The starting design is a 92-residue minibinder that rests its second and third helices against TsaE, a tRNA threonylcarbamoyladenosine biosynthesis protein from Candidatus Gottesmanbacteria. Every structure here is computed, and every gain, loss or tie is an estimate rather than a measurement.

Target sequence: MPVYITNNQRQTFDLGKKLAPSLQGREVLALYGELGAGKTSLISGIINYFIPSKRVLSPTFIIVRHYYPRNKPVKKIIHADLYRLNKLIEISGLGLTEYFNNPSTVMLIEWADRMKKLLPTKRTDIFFKIKSENTREIKIEFNSLNPLN

Starting binder sequence: MSEMERELRRAMREFIRELRESKDTRELYRALSEFNERVSRILHRYGADDDVFIVVQRLAYLLLKSMRRGRDAFDDQLAYLSRHYPQYIDLD

Modelled complex:
């Protein structure tokens, strides 16, 4: 279970770019952590591996966003940010569970603890902790059955 | 008006219809999620800037939130947004 220390936003972005080549489709990455802990920076690195130079903004105002990489086994990336949703009926309405077994789709979920039991058992959990002003601890856990906050 | 804007207006019109037909909160958020996917696909086809995506999605979210407050609030919000964003919202 790898643990990474990053000392600025660029290093968190670069970590995302380093992780992205291992994504082949069907992966669900559940991200947990406080506002400003680096979740969107890591996601930006992942997306920029597949779509270079893409500006990735936090979808806090935009609950779900779809991206369409070209010429790769991954044909769709779904970035969801559940920050504004706290009721399961709102979240279930988004239909995210319908993509969990799609062979060419990668799903990146911020504030994933709000999914509760809707999260699939086969997933990657990524936990962000703020260690200091510029330092983040990023812990990656495969095959988690229950997310921890 | 560009072809992309015509497609976005059509997607918005369908979203508005779906909000009006929705029976509960789950259906409202289903409509939003499907709208987000349609817009993402349109903008990808045309290679559009993320700023267009942000504006259009913010309008959709405002409409959804107003519908949760009731049909009168929705109608008021829709009238306001159609006057200020005619490139994306068409009442006709």
């Amino acid at each position: 279970m790898p643990v990474y220390i990053t000392n600025n936003q660029r290093q968190t972005f670069d970590l995302g770019k380093k992780l992205a080549p291992s994504l082949q489709g069907r992966e669900v990455l559940a991200l947990y952590g406080e506002l400003g802990a680096g979740k969107t920076s890591l996601i930006s690195g992942i997306i920029n591996y597949f779509i270079p130079s893409k500006r990735v903004l936090s979808p806090t105002f935009i609950i779900v966003r779809h991206y369409y990489p070209r010429n790769k086994p991954v044909k769709k990336i779904i970035h969801a940010d559940l920050y504004r949703l706290n009721k399961l009926i709102e979240i279930s309405g988004l239909g995210l569970t319908e993509y969990f077994n799609n062979p060419s789709t990668v799903m990146l979920i911020e504030w994933a603890d709000r999914m509760k039991k809707l999260l699939p058992t086969k997933r990657t959990d990524i936990f962000f902790k703020i260690k200091s002003e510029n330092t983040r601890e990023i812990k990656i856990e495969f095959n988690s059955l229950n997310p921890l906050n | 008006m560009s072809e992309m804007e015509r497609e976005l207006r059509r997607a918005m019109r369908e979203f508005i219809r779906e909000l009006r037909e929705s029976k509960d909160t789950r259906e409202l958020y289903r409509a939003l999620s499907e709208f987000n996917e349609r817009v993402s696909r349109i903008l990808h086809r045309y290679g559009a800037d993320d700023d267009v995506f942000i504006v259009v999605q913010r309008l959709a979210y405002l409409l959804l939130k107003s519908m949760r407050r009731g049909r009168d609030a929705f109608d008021d919000q829709l009238a306001y947004l159609s006057r200020h964003y005619p490139q994306y919202i068409d009442l006709d």

On helix 2, binder Y29 lies against target L85, E90, G93 and L94, while binder R30 and E37 form salt bridges with target E98 and K76. On helix 3, binder D50 pairs with target K54 and R65, and binder F53 leans on target I62 and R65. Each mutant is made from, and compared with, the best design so far, called the reference. Substitutions are always in the binder.

Should I expect R30K with R58E to leave binding intact, or change it?

Change it for the better, the prediction says. Binder R58 only grazes target F61, whereas E58 forms a salt bridge with target R84, plausibly replacing repulsion with attraction. Binder K30 keeps the backbone hydrogen bond to target G93 but loses arginine's bridge to target E98. Neither substitution is tested alone, and both enter the reference.

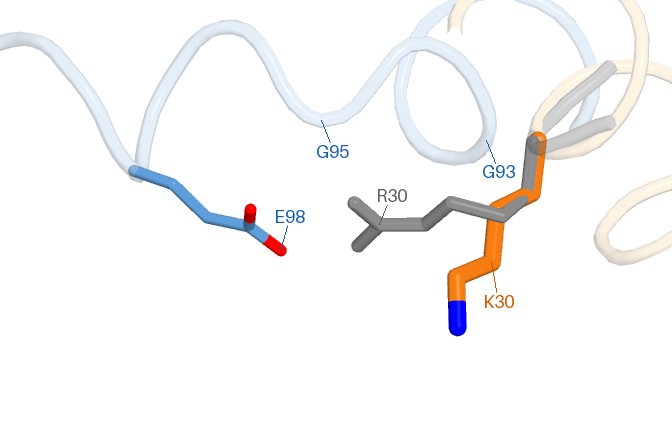
R30K is shown near target G93, G95 and E98, with the old side chain gray, the new one orange and target residues blue. The close-ups each come from a single predicted structure, whose polar contacts are dashed; some don't hold up in repeat predictions, and the text doesn't count them.

Compared with the reference, does the K30R, D50E and I54N mutant have improved binding?

Yes, predicted binding improves. Binder R30 recovers the bridge to target E98. Binder E50, a carbon longer than aspartate, still pairs with target K54 and R65 and now packs along target K54 and R55 as well as L57, though a hydrogen bond to target Y67 goes. Binder N54 largely gives up isoleucine's contact with target L57 and F61. Better-placed charges may outweigh that loss, and all three substitutions are carried forward.

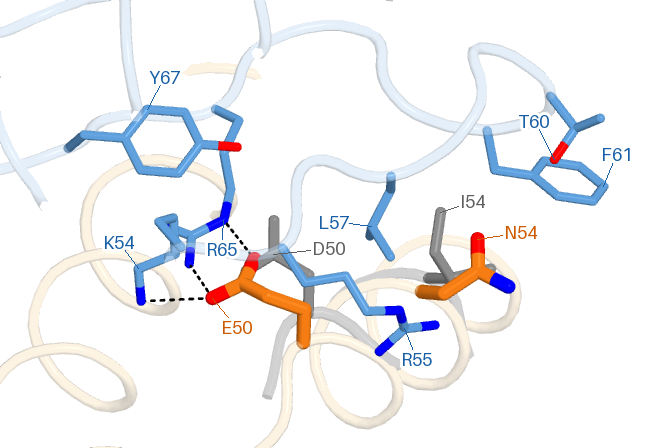
D50E and I54N are shown with target K54, R55, L57, F61 and R65.

In which direction does binding move with E50H, Y61F and R68K?

Sharply downward, as computed. Binder H50 touches target L57 and hydrogen-bonds to target R65, but without a negative charge it forms neither of glutamate's salt bridges. Binder F61 packs on target I63 and R84 as tyrosine does, and binder K68 preserves the bridge to target E90. The lost acid is thus the likeliest cause, and the reference stands.

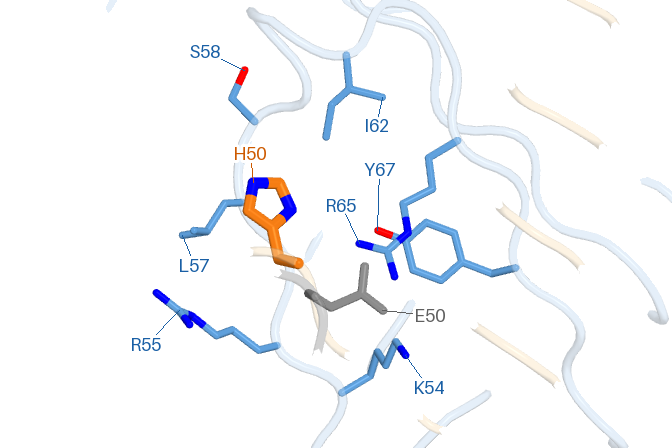
E50H is shown among target K54, R55, L57 and R65.

Is the mutant with R26N and R30M a weaker or stronger partner?

Much weaker, by prediction, so it is set aside. In the reference, binder R26 rests on target I89 and binder R30 pairs with target E98. Asparagine has less reach and methionine has no charge, but the mutant cannot be placed reliably on the target, so its contacts are unknown.

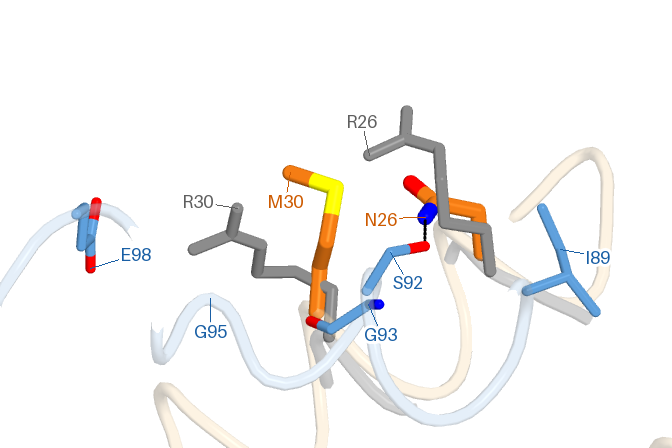
R26N and R30M are shown near target I89, G93 and E98.

Do N36Q, H44Y and E50L reduce the binder's hold on the target?

Yes, the predicted hold is greatly reduced, and the reference stays. There, binder N36 hydrogen-bonds to the backbone of target V64, binder H44 packs on target Y68, and binder E50 bridges to target K54 and R65. Leucine cannot pair with those positive charges, which may matter, but no dependable complex emerges to show it.

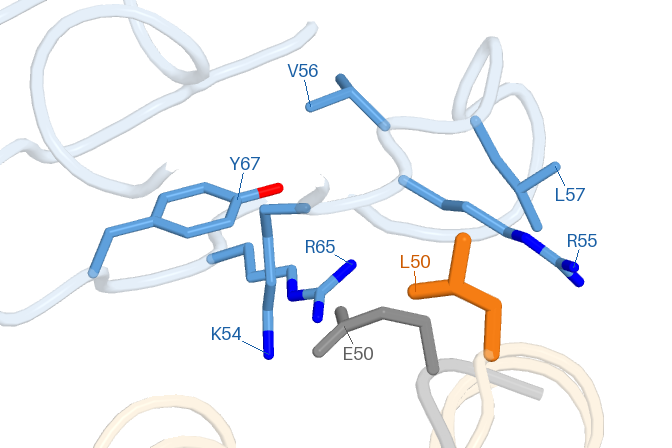
E50L is shown beside target K54, R55, L57 and R65.

Should I expect T25I, R30Y and E50S to alter binding?

Yes, much for the worse in the computation. Binder I25 scarcely reaches target I89 and E90, which threonine packs against. Binder Y30 lies on target G93 but has no bridge to target E98. Binder S50 hydrogen-bonds to target R65 and the backbone of target R55, apparently a poor exchange for salt bridges. None of these is kept.

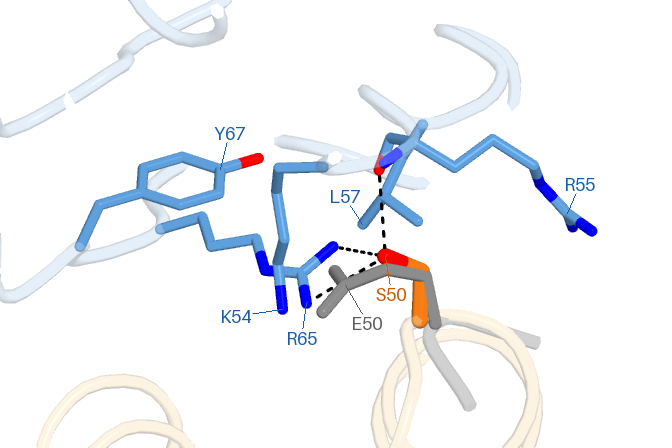
E50S is shown with target K54, R55, L57 and R65.

Does the R30H and E58I mutant improve on the reference?

No, predicted binding declines steeply, and the mutant is dropped. Binder H30 retains the backbone bond to target G93 and loses the bridge to target E98. Binder I58 packs on target F61, which is all E58 does in this reference. The missing bridge may contribute, but K30 lacks it too in a mutant that gains, so the contacts do not fully explain the fall.

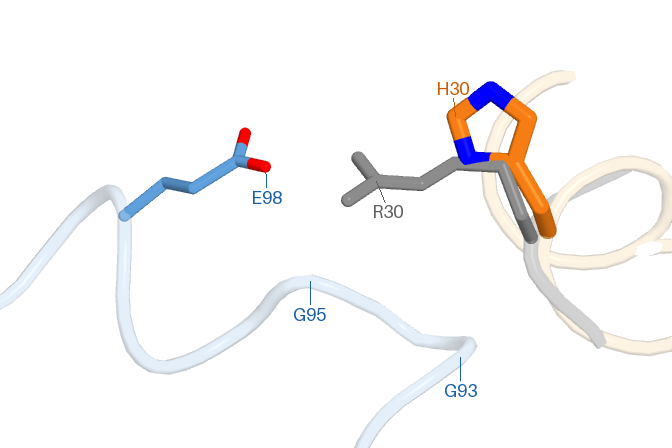
R30H is shown near target G93, G95 and E98.

Which way do S33I, E37L and Q57W shift binding?

Far downward, by prediction, leaving the reference unchanged. Binder S33 normally hydrogen-bonds to the backbone of target L94, and binder E37 links to target K76 and Y99. Hydrocarbon side chains can do neither job. Tryptophan adds bulk where binder Q57 brushes target F61 and I63. The mutant's placement is too uncertain to apportion blame.

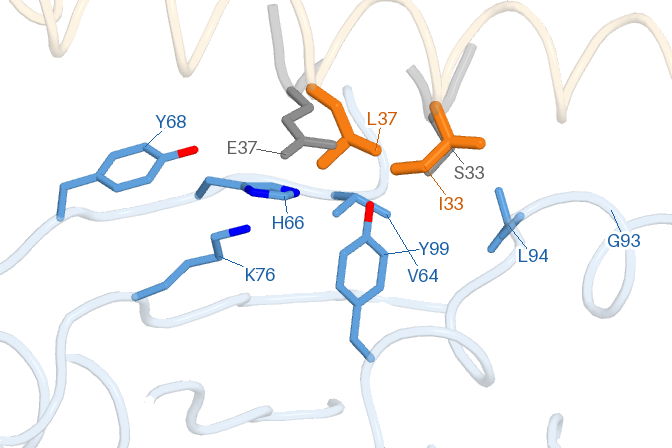
E37L and S33I are shown with target H66, K76, L94 and Y99.

Do R26A, D49E and Q57R make a weaker or stronger partner?

A far weaker one, the model suggests, and it goes no further. Alanine removes most of the binder side chain that meets target I89, and glutamate lengthens the binder loop residue paired with target R55. Arginine puts a long, charged group near target F61. With no trustworthy bound arrangement, any of these could be responsible.

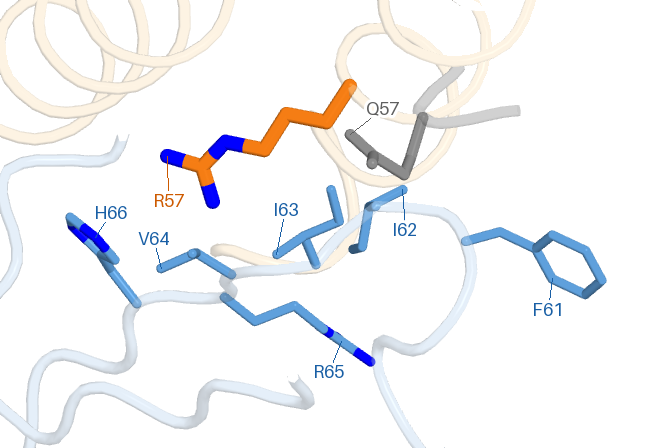
Q57R is shown beside target F61, I62 and I63.

Do R26Y and N36S loosen the binder's hold?

No, the predicted hold is about the same, so the reference is retained. Binder Y26 extends arginine's contact with target I89 to target S92 and G93. Binder S36 hardly meets target V64, losing asparagine's backbone hydrogen bond. The effects may cancel, or both may be small.

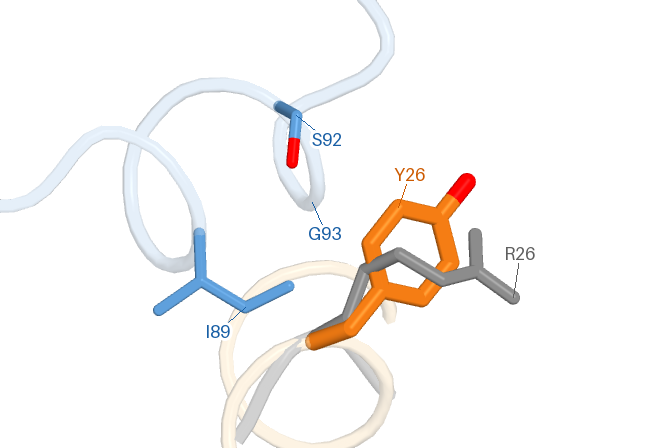
R26Y is shown with target I89, S92 and G93.

Should I expect N36S, N54A and V55A to leave binding intact, or change it?

Change it, with a predicted improvement. This time binder S36 keeps the bond to the backbone of target V64 and also packs on target I62. Binder A54, like asparagine, only skims target L57, and position 55 has no steady contact before or after. Meanwhile binder L32 and F35 gain contact with target I62, and binder F53 with target P59. Smaller side chains perhaps let this target loop settle closer. The three substitutions share the credit and join the reference.

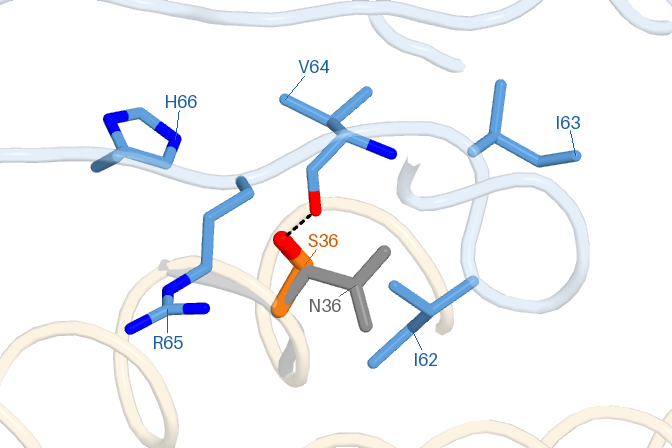
N36S is shown near target I62, I63 and V64.

Against this reference, do S40E and Y61W improve binding?

No, computed binding falls a long way, and neither is adopted. Binder E40 gains a bridge to target R65 but loses serine's bond to the backbone of target H66. Binder W61 spreads onto target I63 and L85 but lacks tyrosine's hydrogen bond to target R84. Binder L32, F35 and S36 all lose their packing on target I62, suggesting that the added bulk disturbs the close fit.

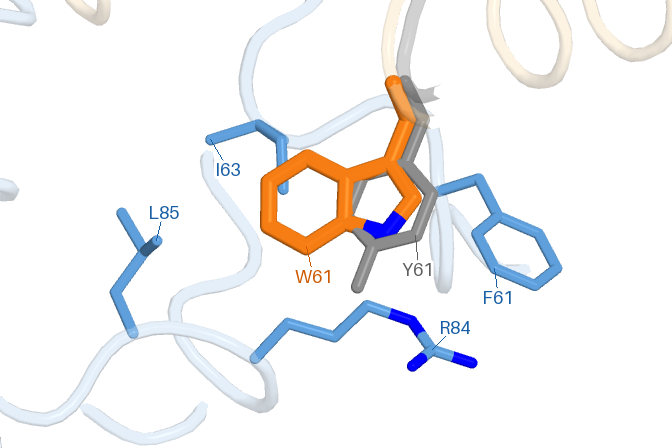
Y61W is shown with target F61, I63, R84 and L85.

In which direction do R41V, L43K and A48M move binding?

Steeply downward in the prediction, so the reference holds. Binder V41 still packs on target Y68 and removes a positive charge near target K76, but binder K43 places a new one by target R65, which leucine merely grazes. Binder M48 loses alanine's faint touch on target K54. Helix 2 again loses its packing on target I62, possibly through repulsion at target R65.

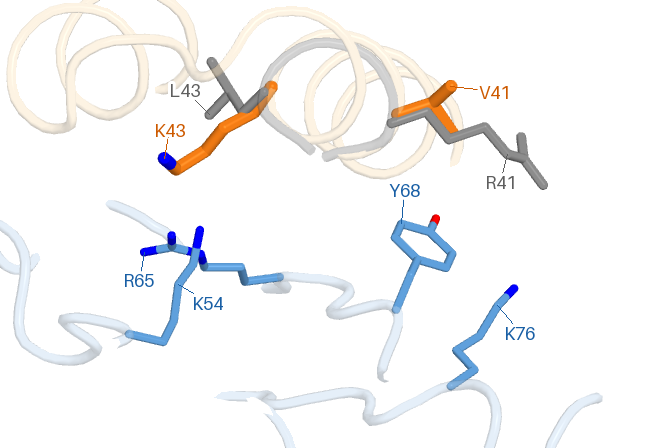
R41V and L43K are shown with target K54, R65, Y68 and K76.

Is the R41E, H44D and E58K mutant a weaker or stronger partner?

Apparently neither, as modelled, and it does not replace the reference. Binder E41 and D44 keep their predecessors' contact with target Y68. The like charge near target K76 disappears, and D44 gains a bridge to target R70, with no net benefit. Binder K58 packs on target F61 as glutamate does, so an acid there seems dispensable in this setting.

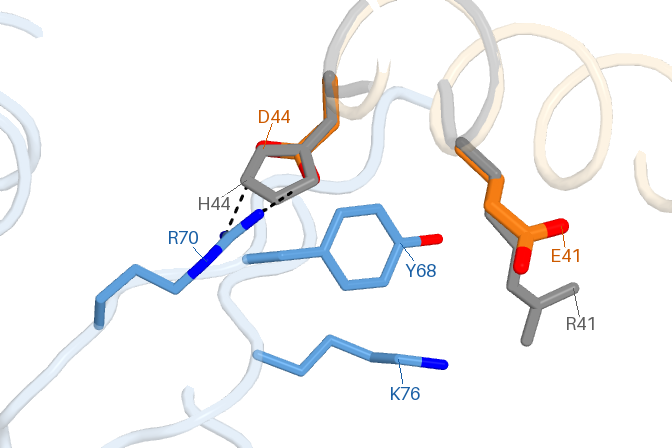
R41E and H44D are shown with target Y68, R70 and K76.

Do R30N, S40D and E50D weaken the hold on the target?

Yes, the expected hold is much reduced, and the mutant is discarded. Binder N30 loses the bridge to target E98. Binder D50 keeps its salt bridges but no longer packs on target K54, R55 and L57. Binder D40 adds a bridge to target R65 and retains the backbone bond to target H66, yet helix 2 loses its packing on target I62. As with S40E, an extra salt bridge does not appear to repay the losses.

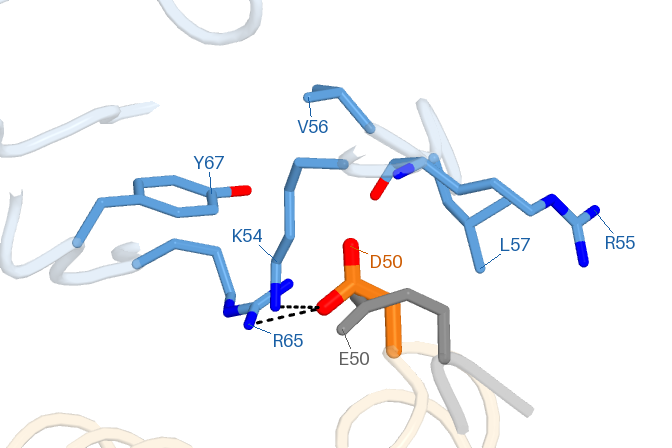
E50D is shown among target K54, R55, L57 and R65.

Should I expect R41E, Q57R and R68L to change binding?

Yes, predicted binding becomes far worse, and the reference remains. By now binder Q57 hydrogen-bonds to the backbone of target S58, T60, F61 and I62, its amide able both to donate and to accept. Arginine's side chain only donates, and just the bond to target F61 survives. Binder L68 gives up the bridge to target E90. Binder E41 still packs on target Y68 and was tolerated in an earlier mutant, which points toward the other two substitutions.

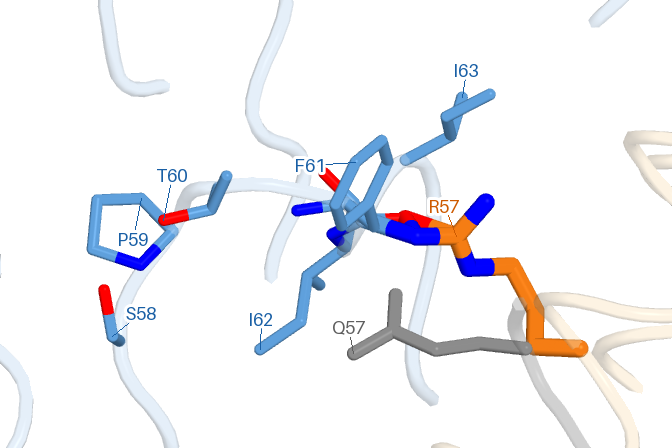
Q57R is shown against the target loop containing S58, P59, T60, F61 and I62.

Do E50Q and F53R improve binding over the reference?

No, the prediction is a severe decline, and both are rejected. Glutamine matches binder E50 in length but lacks the charge that pairs with target K54 and R65. Binder F53 nestles among target L57, P59, I62 and R65, a largely nonpolar site with a positive edge that should suit arginine poorly. These are inferences, since the mutant finds no convincing position on the target.

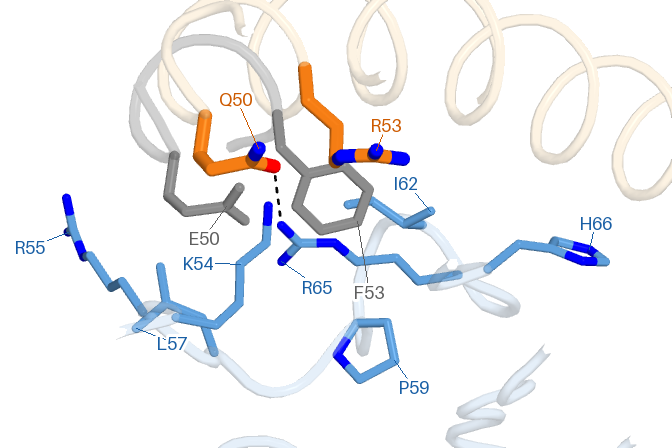
F53R and E50Q are shown with target K54, L57, P59, I62 and R65.

The best design overall comes from the N36S, N54A and V55A mutant. It differs from the start by N36S, D50E, I54A, V55A and R58E, is predicted to bind far better, and has a confidently modelled interface.

Final binder sequence: MSEMERELRRAMREFIRELRESKDTRELYRALSEFSERVSRILHRYGADEDVFAAVQELAYLLLKSMRRGRDAFDDQLAYLSRHYPQYIDLD

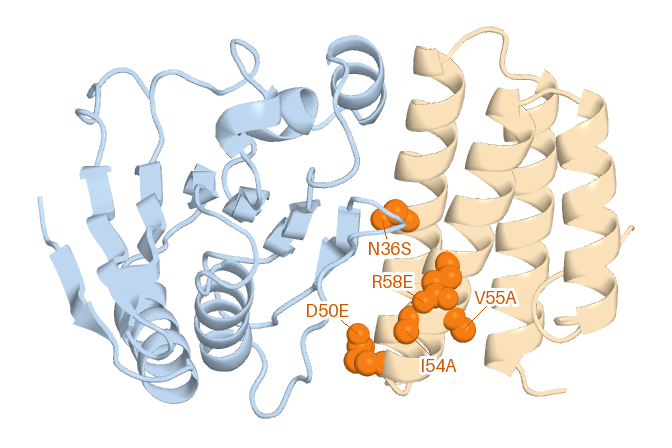
The whole final complex is shown with the target pale blue, the binder pale orange and the side chains that differ from the start as orange spheres.

What does this target want from a binder?

The predictions favor a close fit around the target loop from L57 to I62. Binder L32, F35 and F53 supply nonpolar packing, a small S36 sits against target I62 and V64, and binder Q57 offers an amide to the loop's backbone. They also favor a long acid at binder position 50, facing target K54 and R65, and arginine at 30, facing target E98. The best design further keeps binder Y29 on the patch around target L94, S33 and S40 bonded to target backbone, E37 paired with target K76, Y61 on target R84, and R68 paired with target E90.

Binder positions 41, 44 and 58 appear more tolerant of charge changes. Because substitutions come in groups, the cautions are tentative, but the predictions disfavor uncharged residues at binder positions 30 and 50, acids at 40, bulky replacements at 57, and added positive charge near target R65. Above all, they disfavor gaining a contact elsewhere at the expense of the packing on target I62.